User: The target is a bacterial CheW-like domain-containing protein.

Target sequence: MEFVLFIVGSIHFGIKLEDVIEIFDAPQMIGHRFLFRDNDLDVVYLSALFGIEDDFGQPQGDSISGRIATTEKKNIIVSRINGVEKAVVVDNVSEIKRIEPSQIKKLPELIQSLVRAKCFWGAVKEGDRLRLLVDMNGLE

Starting minibinder: MLKELYKKNPKNKEEAKKLLKEIKKKVKEEDKEFYEELIKIVDEGDDEETLEKLLKKIKDFMKKKKRKNMIRLIVAVLLVYIP

Folding the sequences together gives this model.
Amino acid sequence: MEFVLFIVGSIHFGIKLEDVIEIFDAPQMIGHRFLFRDNDLDVVYLSALFGIEDDFGQPQGDSISGRIATTEKKNIIVSRINGVEKAVVVDNVSEIKRIEPSQIKKLPELIQSLVRAKCFWGAVKEGDRLRLLVDMNGLE
Amino acid sequence: MLKELYKKNPKNKEEAKKLLKEIKKKVKEEDKEFYEELIKIVDEGDDEETLEKLLKKIKDFMKKKKRKNMIRLIVAVLLVYIP
């Protein structure tokens, strides 16, 4: 099974390639809408949705607009989310990689109770690191 | 069973501590003590009681801060817990 591997806030994620329509390099700042094939798509910042920027509570930059404080290059993943195309902003798309089902570990129920979003359905051990597998339809 | 996997994977313990220390460096001063406590629990503990202590402290902290997702912290716990 092939996955698009990406990073948000130094956390490693993966989504199924079949859920990805297209991937773009994005400017450091984009608006609330993204033009794709004559359609204005809603923009979703995974860092905000996952509360990753809130994990740190940045000492000098705690504002909700904190996503603007980073100068790092970003990528946009255009994906269909519950029947609606959206532009999903991530920090970096790393690669496309085949991952065998036997490599995927289920998330324990107790751990899932700590995460309100039901989008994380598995994890893959990559050496000493862990990659979380995301179902884009569970982002709600 | 999960205790046995945790004990058999000392690298997971060290990687979990490393991630918690990275988080601690970047958080507000008022939150650093929480992460220091988690690091101590991971460092000293070696069983399912340790995991329960971690999860309870994390849950209480999330309620106190009105946080609903703390993905980096969840990854650290998963590293301790997943073989």

Model: All structures and changes in binding here are predictions, not measurements.

User: How does Val27Tyr + Arg72Phe affect the thermodynamic favourability of binding?

Model: It is predicted to go down. In the starting binder, Val27 touches target Phe56, while Arg72, in helix 5, forms a salt bridge with target Asp55 and hydrogen bonds to the backbone of Gly9 and Ile52. Phenylalanine's side chain can do neither, but the variant has no reliable placement, so the cause is uncertain.

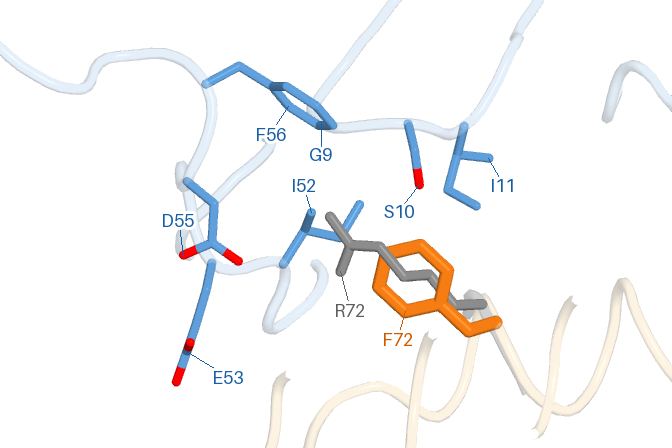
Arg72Phe near target Gly9, Ile52 and Asp55, with the old side chain gray, the new one orange and target residues blue. Each close-up shows one of several predicted models, with close polar atoms joined by dashes; some don't hold up in repeat predictions, and the text doesn't count them.

User: Does Lys59Arg + Val77Lys improve complementarity with the target?

Model: No, predicted binding worsens. Binder Lys59 and Val77 originally rest against target Leu114 and Ile111, respectively. A new charge beside isoleucine may be unwelcome, though this complex is too uncertain to show new contacts.

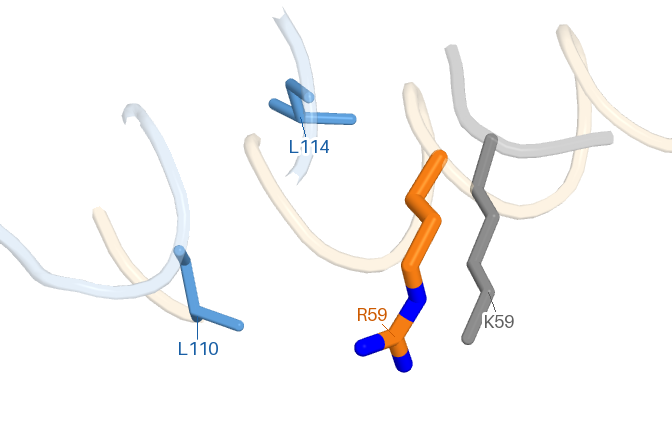
Lys59Arg near target Leu110 and Leu114.

User: Could you help me understand how Arg67Glu affects recognition?

Model: Predicted recognition is essentially the same. This binder loop residue loses its salt bridge to target Asp55 and its hydrogen bond to the Asp54 backbone. The binder shifts, however, and its Lys26 pairs with target Asp54, perhaps compensating. The starting design remains the running best.

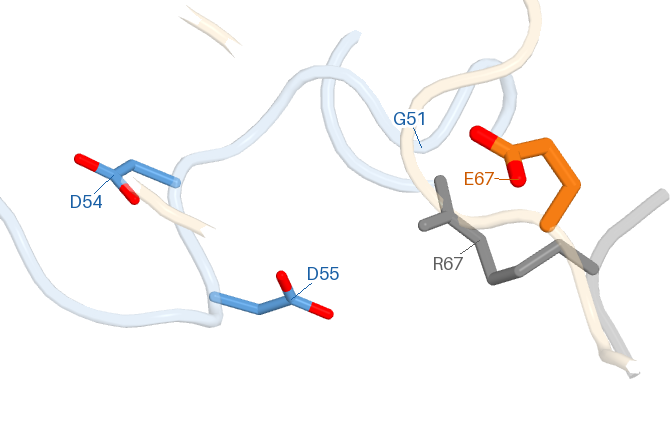
Arg67Glu near target Asp54 and Asp55.

User: True or false: Asn69Tyr + Met70Asn would cost the binder some binding.

Model: False; predicted binding is retained. In the loop before helix 5, Asn69 only grazes the target, whereas tyrosine lies against target Leu49, Phe50, Ala117, Cys119 and Phe120. Binder position 70 stays marginal. The extra contact brings no net gain, so neither substitution is kept.

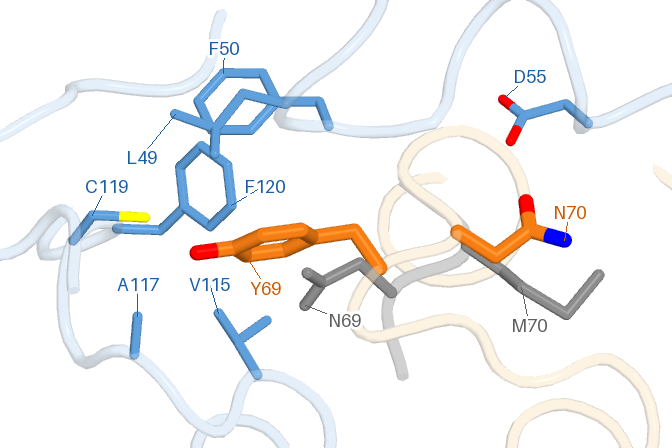
Asn69Tyr + Met70Asn near target Phe50, Asp55 and Phe120.

User: If we introduce Asn69Ser, should we expect the binder to improve?

Model: Yes, a large improvement is expected. Where asparagine makes only glancing contact, serine nestles against target Gly51 and hydrogen bonds to Asp55 and the Phe50 backbone. Its short hydroxyl side chain probably suits the spacing of these polar partners. This becomes the running best.

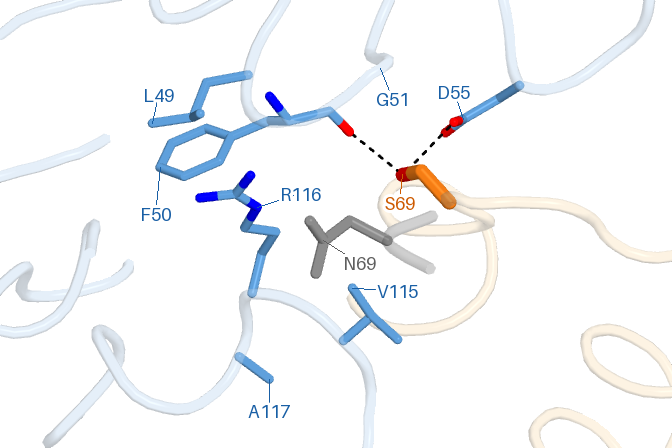
Asn69Ser near target Phe50, Gly51 and Asp55.

User: Is Tyr6Phe + Ile71Phe an improvement or a regression over the running best?

Model: A predicted improvement. Binder position 6 touches target Phe56 either way. In helix 5, Ile71 meets target Ile11 and Phe120, while phenylalanine also reaches Phe13, Ile52, Val115 and Leu132. Better filling of this hydrophobic pocket is a plausible reason, though neither substitution is tested alone. Both carry forward.

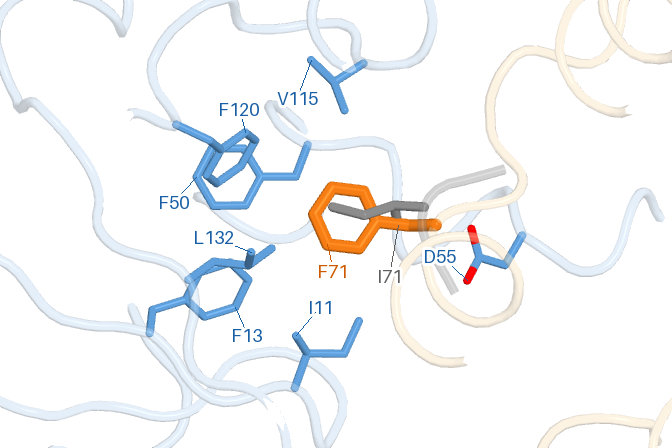
Ile71Phe among target Ile11, Phe13, Phe120 and Leu132.

User: What does Arg72Val do to the favourability of binding?

Model: It drops sharply in the prediction, leaving no dependable binding arrangement. Valine is short and uncharged, so it presumably cannot replace arginine's salt bridge to target Asp55 or its hydrogen bonds to the Gly9 and Ile52 backbone.

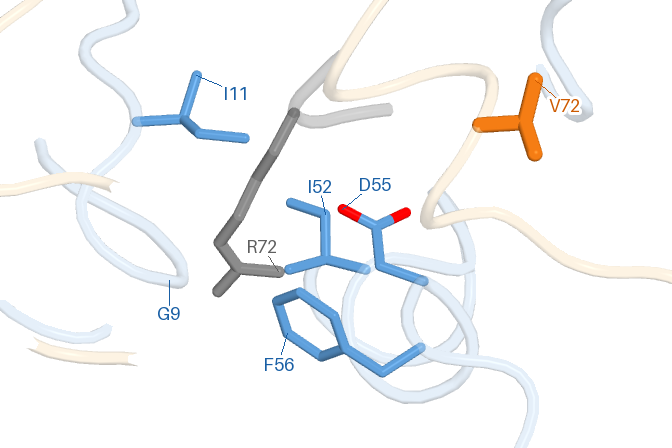
Arg72Val, overlaid on the earlier design's pose, near target Gly9, Ile52 and Asp55.

User: Does Leu2Phe + Asn9Glu make the interface more complementary?

Model: No, modelled binding worsens. Binder position 2, in helix 1, contacts target Phe56 with either side chain. Loop residue Asn9 hydrogen bonds to the backbone of target Asp128, whereas glutamate only brushes that residue. Losing the bond and bringing two acids together could explain the decline.

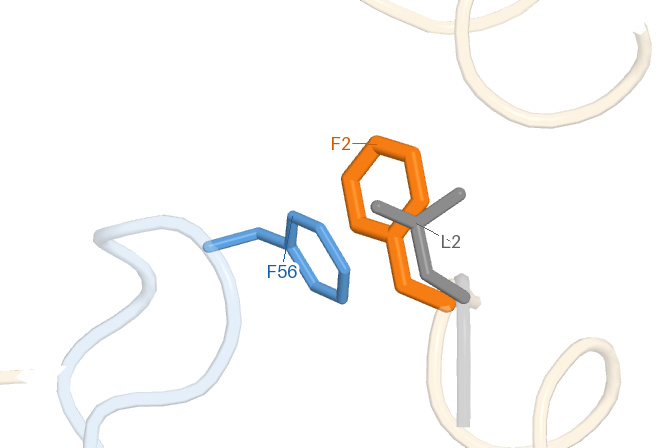
Leu2Phe beside target Phe56.

User: I wonder how Leu2Met + Arg72Ile affects recognition.

Model: Predicted recognition suffers greatly. Binder Met2 keeps leucine's contact with target Phe56. Ile72 lies against target Ile11, Asp55 and Phe56, but lacks the salt bridge and the bonds to Gly9 and Ile52. As with valine, hydrophobic contact seems a poor substitute.

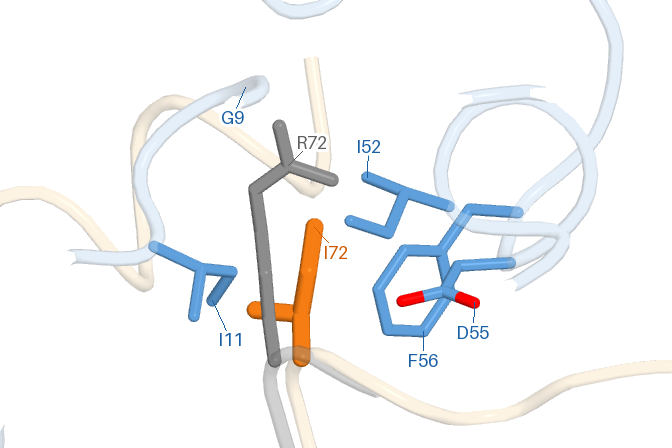
Arg72Ile near target Gly9, Ile11, Asp55 and Phe56.

User: True or false: Val75Ala + Ile82Ser would weaken binding.

Model: True, the predicted loss is large. Val75, in helix 5, covers target Ile11 and Leu130, while alanine scarcely reaches Leu130. In the binder's tail, Ile82 rests against target Lys105 and Lys125 and bonds to the latter through its backbone; serine only skims Lys105. Both remove nonpolar surface, so either could be responsible.

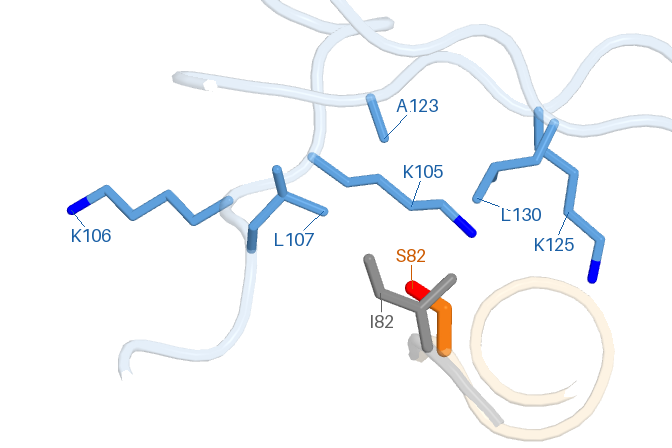
Ile82Ser near target Lys105, Lys125 and Leu130.

User: Should we expect a better binder from Val75Tyr + Val77Ile?

Model: Yes, improvement is expected. Tyr75 keeps valine's contacts with target Ile11 and Leu130 and adds a hydrogen bond to the Leu130 backbone. Binder position 77 has no lasting contact before or after, making tyrosine the likelier contributor, though it is not tested alone. Binder Arg72 also trades its salt bridge with target Asp55 for one with Glu53 and loses its Ile52 bond. This is the new running best.

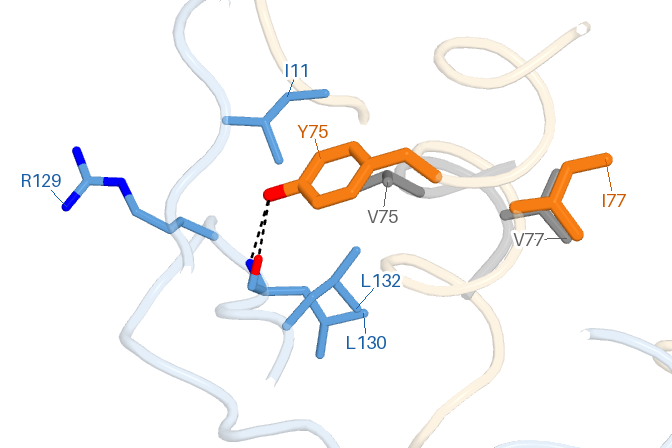
Val75Tyr + Val77Ile near target Ile11, Leu130 and Leu132.

User: For binding, is Ser69Asn + Leu79Phe an improvement or a regression?

Model: A large predicted regression. Asn69 keeps serine's hydrogen bond to the target Gly51 backbone but loses the one to Asp55. Phe79, in helix 5, retains leucine's contacts with target Asp128, Arg129 and Leu130 but no longer rests against Lys125. Serine's earlier advantage implicates position 69, although the ring may also cost something.

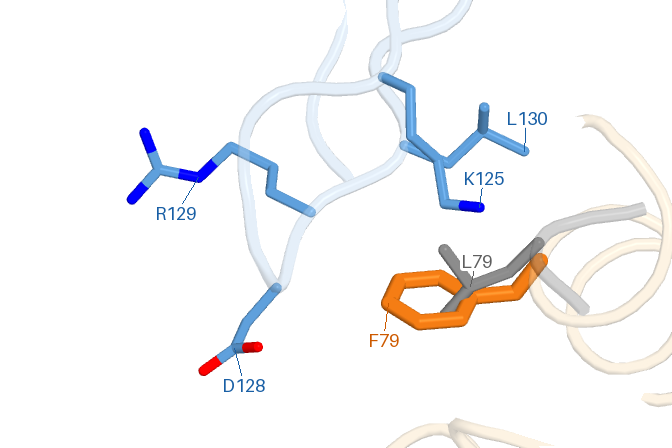
Leu79Phe near target Lys125, Asp128, Arg129 and Leu130.

User: How does Ile58Glu + Arg72His affect the thermodynamics of binding?

Model: Predicted favourability falls steeply, and the binder cannot be placed with confidence. Ile58, in helix 4, lies at the edge of target Leu114, an unpromising neighbour for a charge. Histidine is shorter than arginine and mostly neutral, so it is unlikely to preserve the salt bridge to target Glu53.

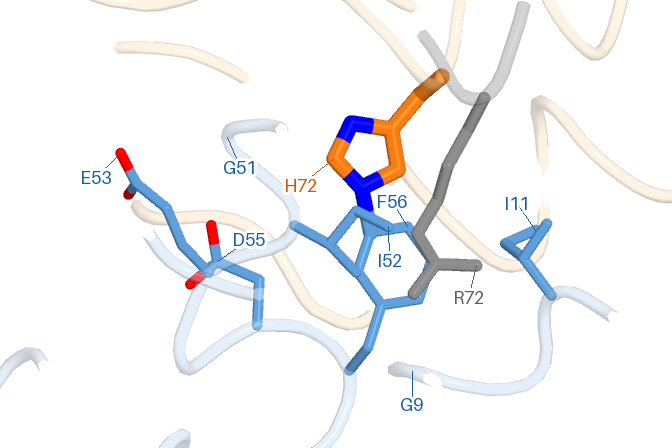
Arg72His near target Gly9, Glu53 and Asp55.

User: Does Asp60Glu + Pro83Asn improve complementarity?

Model: No, predicted binding is unchanged. Neither acid at binder position 60 engages the target steadily. The terminal Pro83 makes a backbone hydrogen bond to target Lys105 that asparagine loses, suggesting this bond is dispensable. The running best stays.

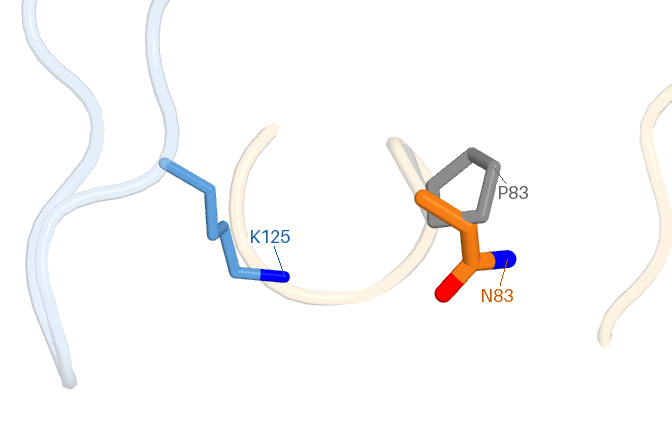
Pro83Asn near target Lys125.

User: Help me understand the effect of Lys11Val + Ile23Phe on recognition.

Model: Recognition is predicted to suffer. Binder loop residue Lys11 lies against target Asp128, a favourable charge match that valine gives up. In helix 2, Phe23 reaches target Phe56, which isoleucine does not steadily touch, but binder Phe6 loses that same partner. The new ring may simply replace an existing contact.

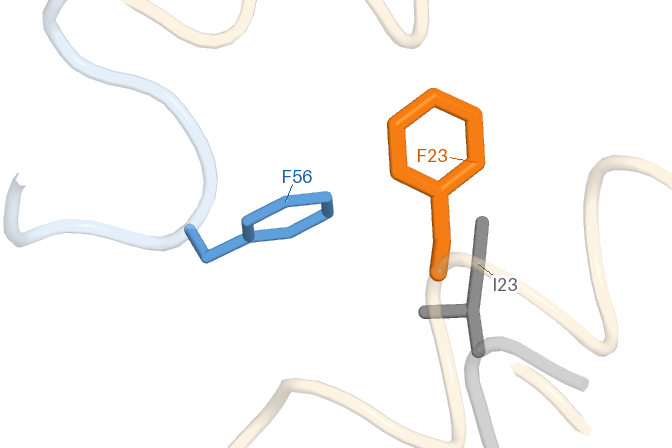
Ile23Phe beside target Phe56.

User: True or false: Leu2Tyr + Lys59Arg would cost some binding.

Model: True, a loss is predicted. Tyrosine gives up binder Leu2's contact with target Phe56. In helix 4, Lys59 touches target Ser113 and Leu114, while arginine touches Leu110 and Leu114. The lost Phe56 contact is a plausible cause, but arginine is not cleared.

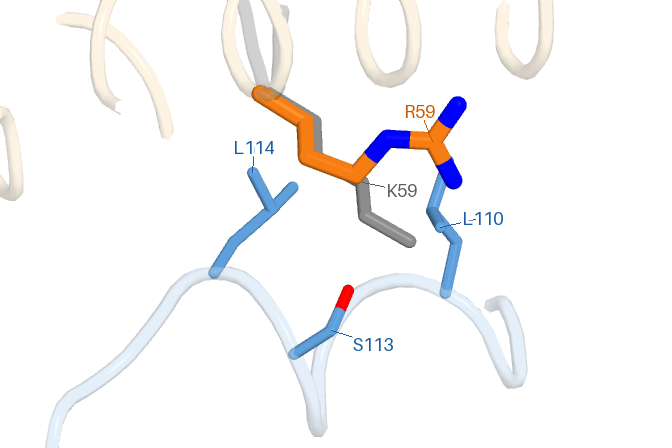
Lys59Arg near target Leu110, Ser113 and Leu114.

User: If we introduce Glu14Lys, should the binder improve?

Model: No meaningful change is expected. This helix 2 position makes no sustained target contact with either residue, which probably explains why reversing its charge matters little. It is not carried forward.

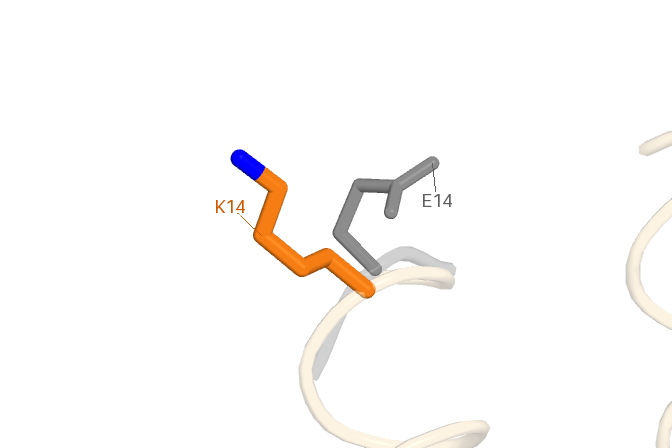
Glu14Lys, with no target residue close enough to draw.

User: Is Lys3Gly + Met62Trp an improvement or a regression over the running best?

Model: A large predicted regression. Glycine removes binder Lys3's salt bridge to target Glu53 and may loosen helix 1. Tryptophan offers little in return: binder Met62 grazes target Leu114, and Trp62 merely grazes Ser113. Binder Leu79 also loses contacts, so the damage may extend beyond the substituted sites.

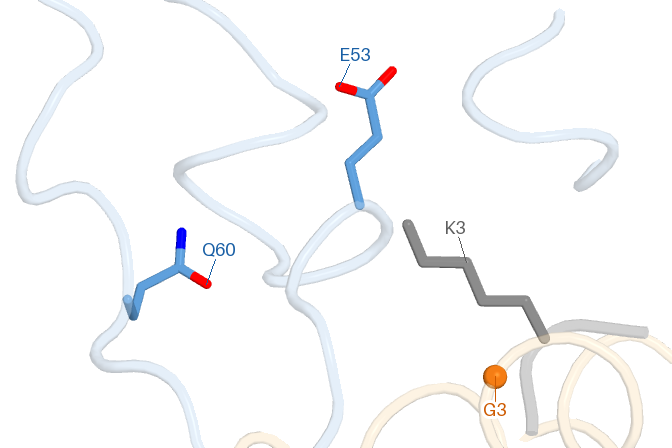
Lys3Gly near target Glu53 and Gln60.

User: How does Leu55Met + Arg72Tyr affect the favourability of binding?

Model: It is predicted to go down. In helix 4, Leu55 contacts target Pro108, Leu110, Ile111 and Leu114, while methionine holds only the two leucines. Tyr72 keeps the hydrogen bond to the target Gly9 backbone and lies against Ile11, Ile52 and Phe56, but cannot form the Glu53 salt bridge. Either loss could contribute.

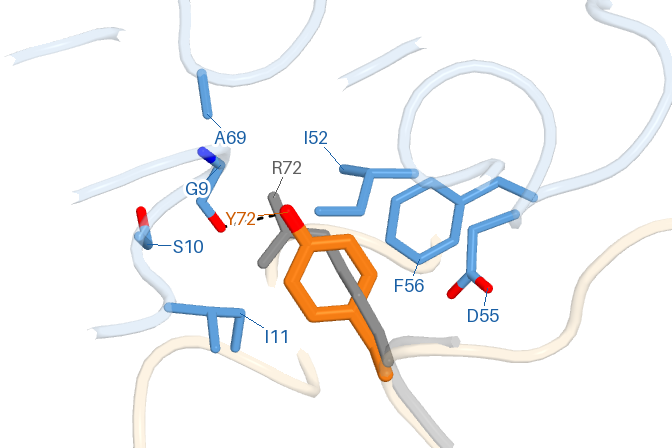
Arg72Tyr near target Gly9, Ile11, Ile52 and Phe56.

User: Which design is best overall?

Model: The one carrying Tyr6Phe + Asn69Ser + Ile71Phe + Val75Tyr + Val77Ile. It is predicted to bind far better than the start, with a confidently modelled interface.

Its sequence: MLKELFKKNPKNKEEAKKLLKEIKKKVKEEDKEFYEELIKIVDEGDDEETLEKLLKKIKDFMKKKKRKSMFRLIYAILLVYIP

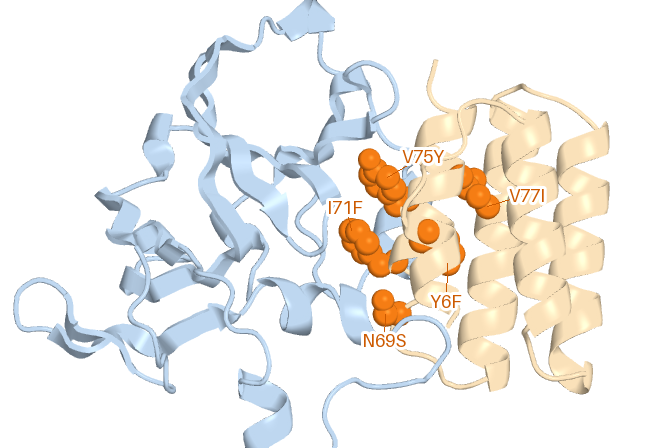
The final complex, with the target pale blue, the binder pale orange and side chains that differ from the start as orange spheres.

User: What does this target want from a binder?

Model: The predictions favour a hydrophobic helix 5 with well-placed polar anchors. The clearest evidence, from single substitutions, is for serine at binder position 69, bonding to target Gly51 and Asp55, and arginine at 72, reaching the target's Gly9 backbone and acidic Glu53 or Asp55.

Paired substitutions support phenylalanine at binder position 71, in the target pocket around Ile11, Phe13 and Phe120, and tyrosine at 75, against target Leu130. They also favour keeping binder Leu55 on the target helix around Leu110 and Leu114, Leu79 and Ile82 near target Lys125 and Leu130, and Leu2 against target Phe56. At the edges, binder Lys3 suits target Glu53, and Asn9 and Lys11 suit target Asp128.

Binder positions 14, 60, 67 and 83 appear tolerant. The predictions argue against replacing Arg72, shrinking the side chains at 75 and 82 together, or adding charges beside hydrophobic target residues, and extra bulk alone is no guarantee of gain.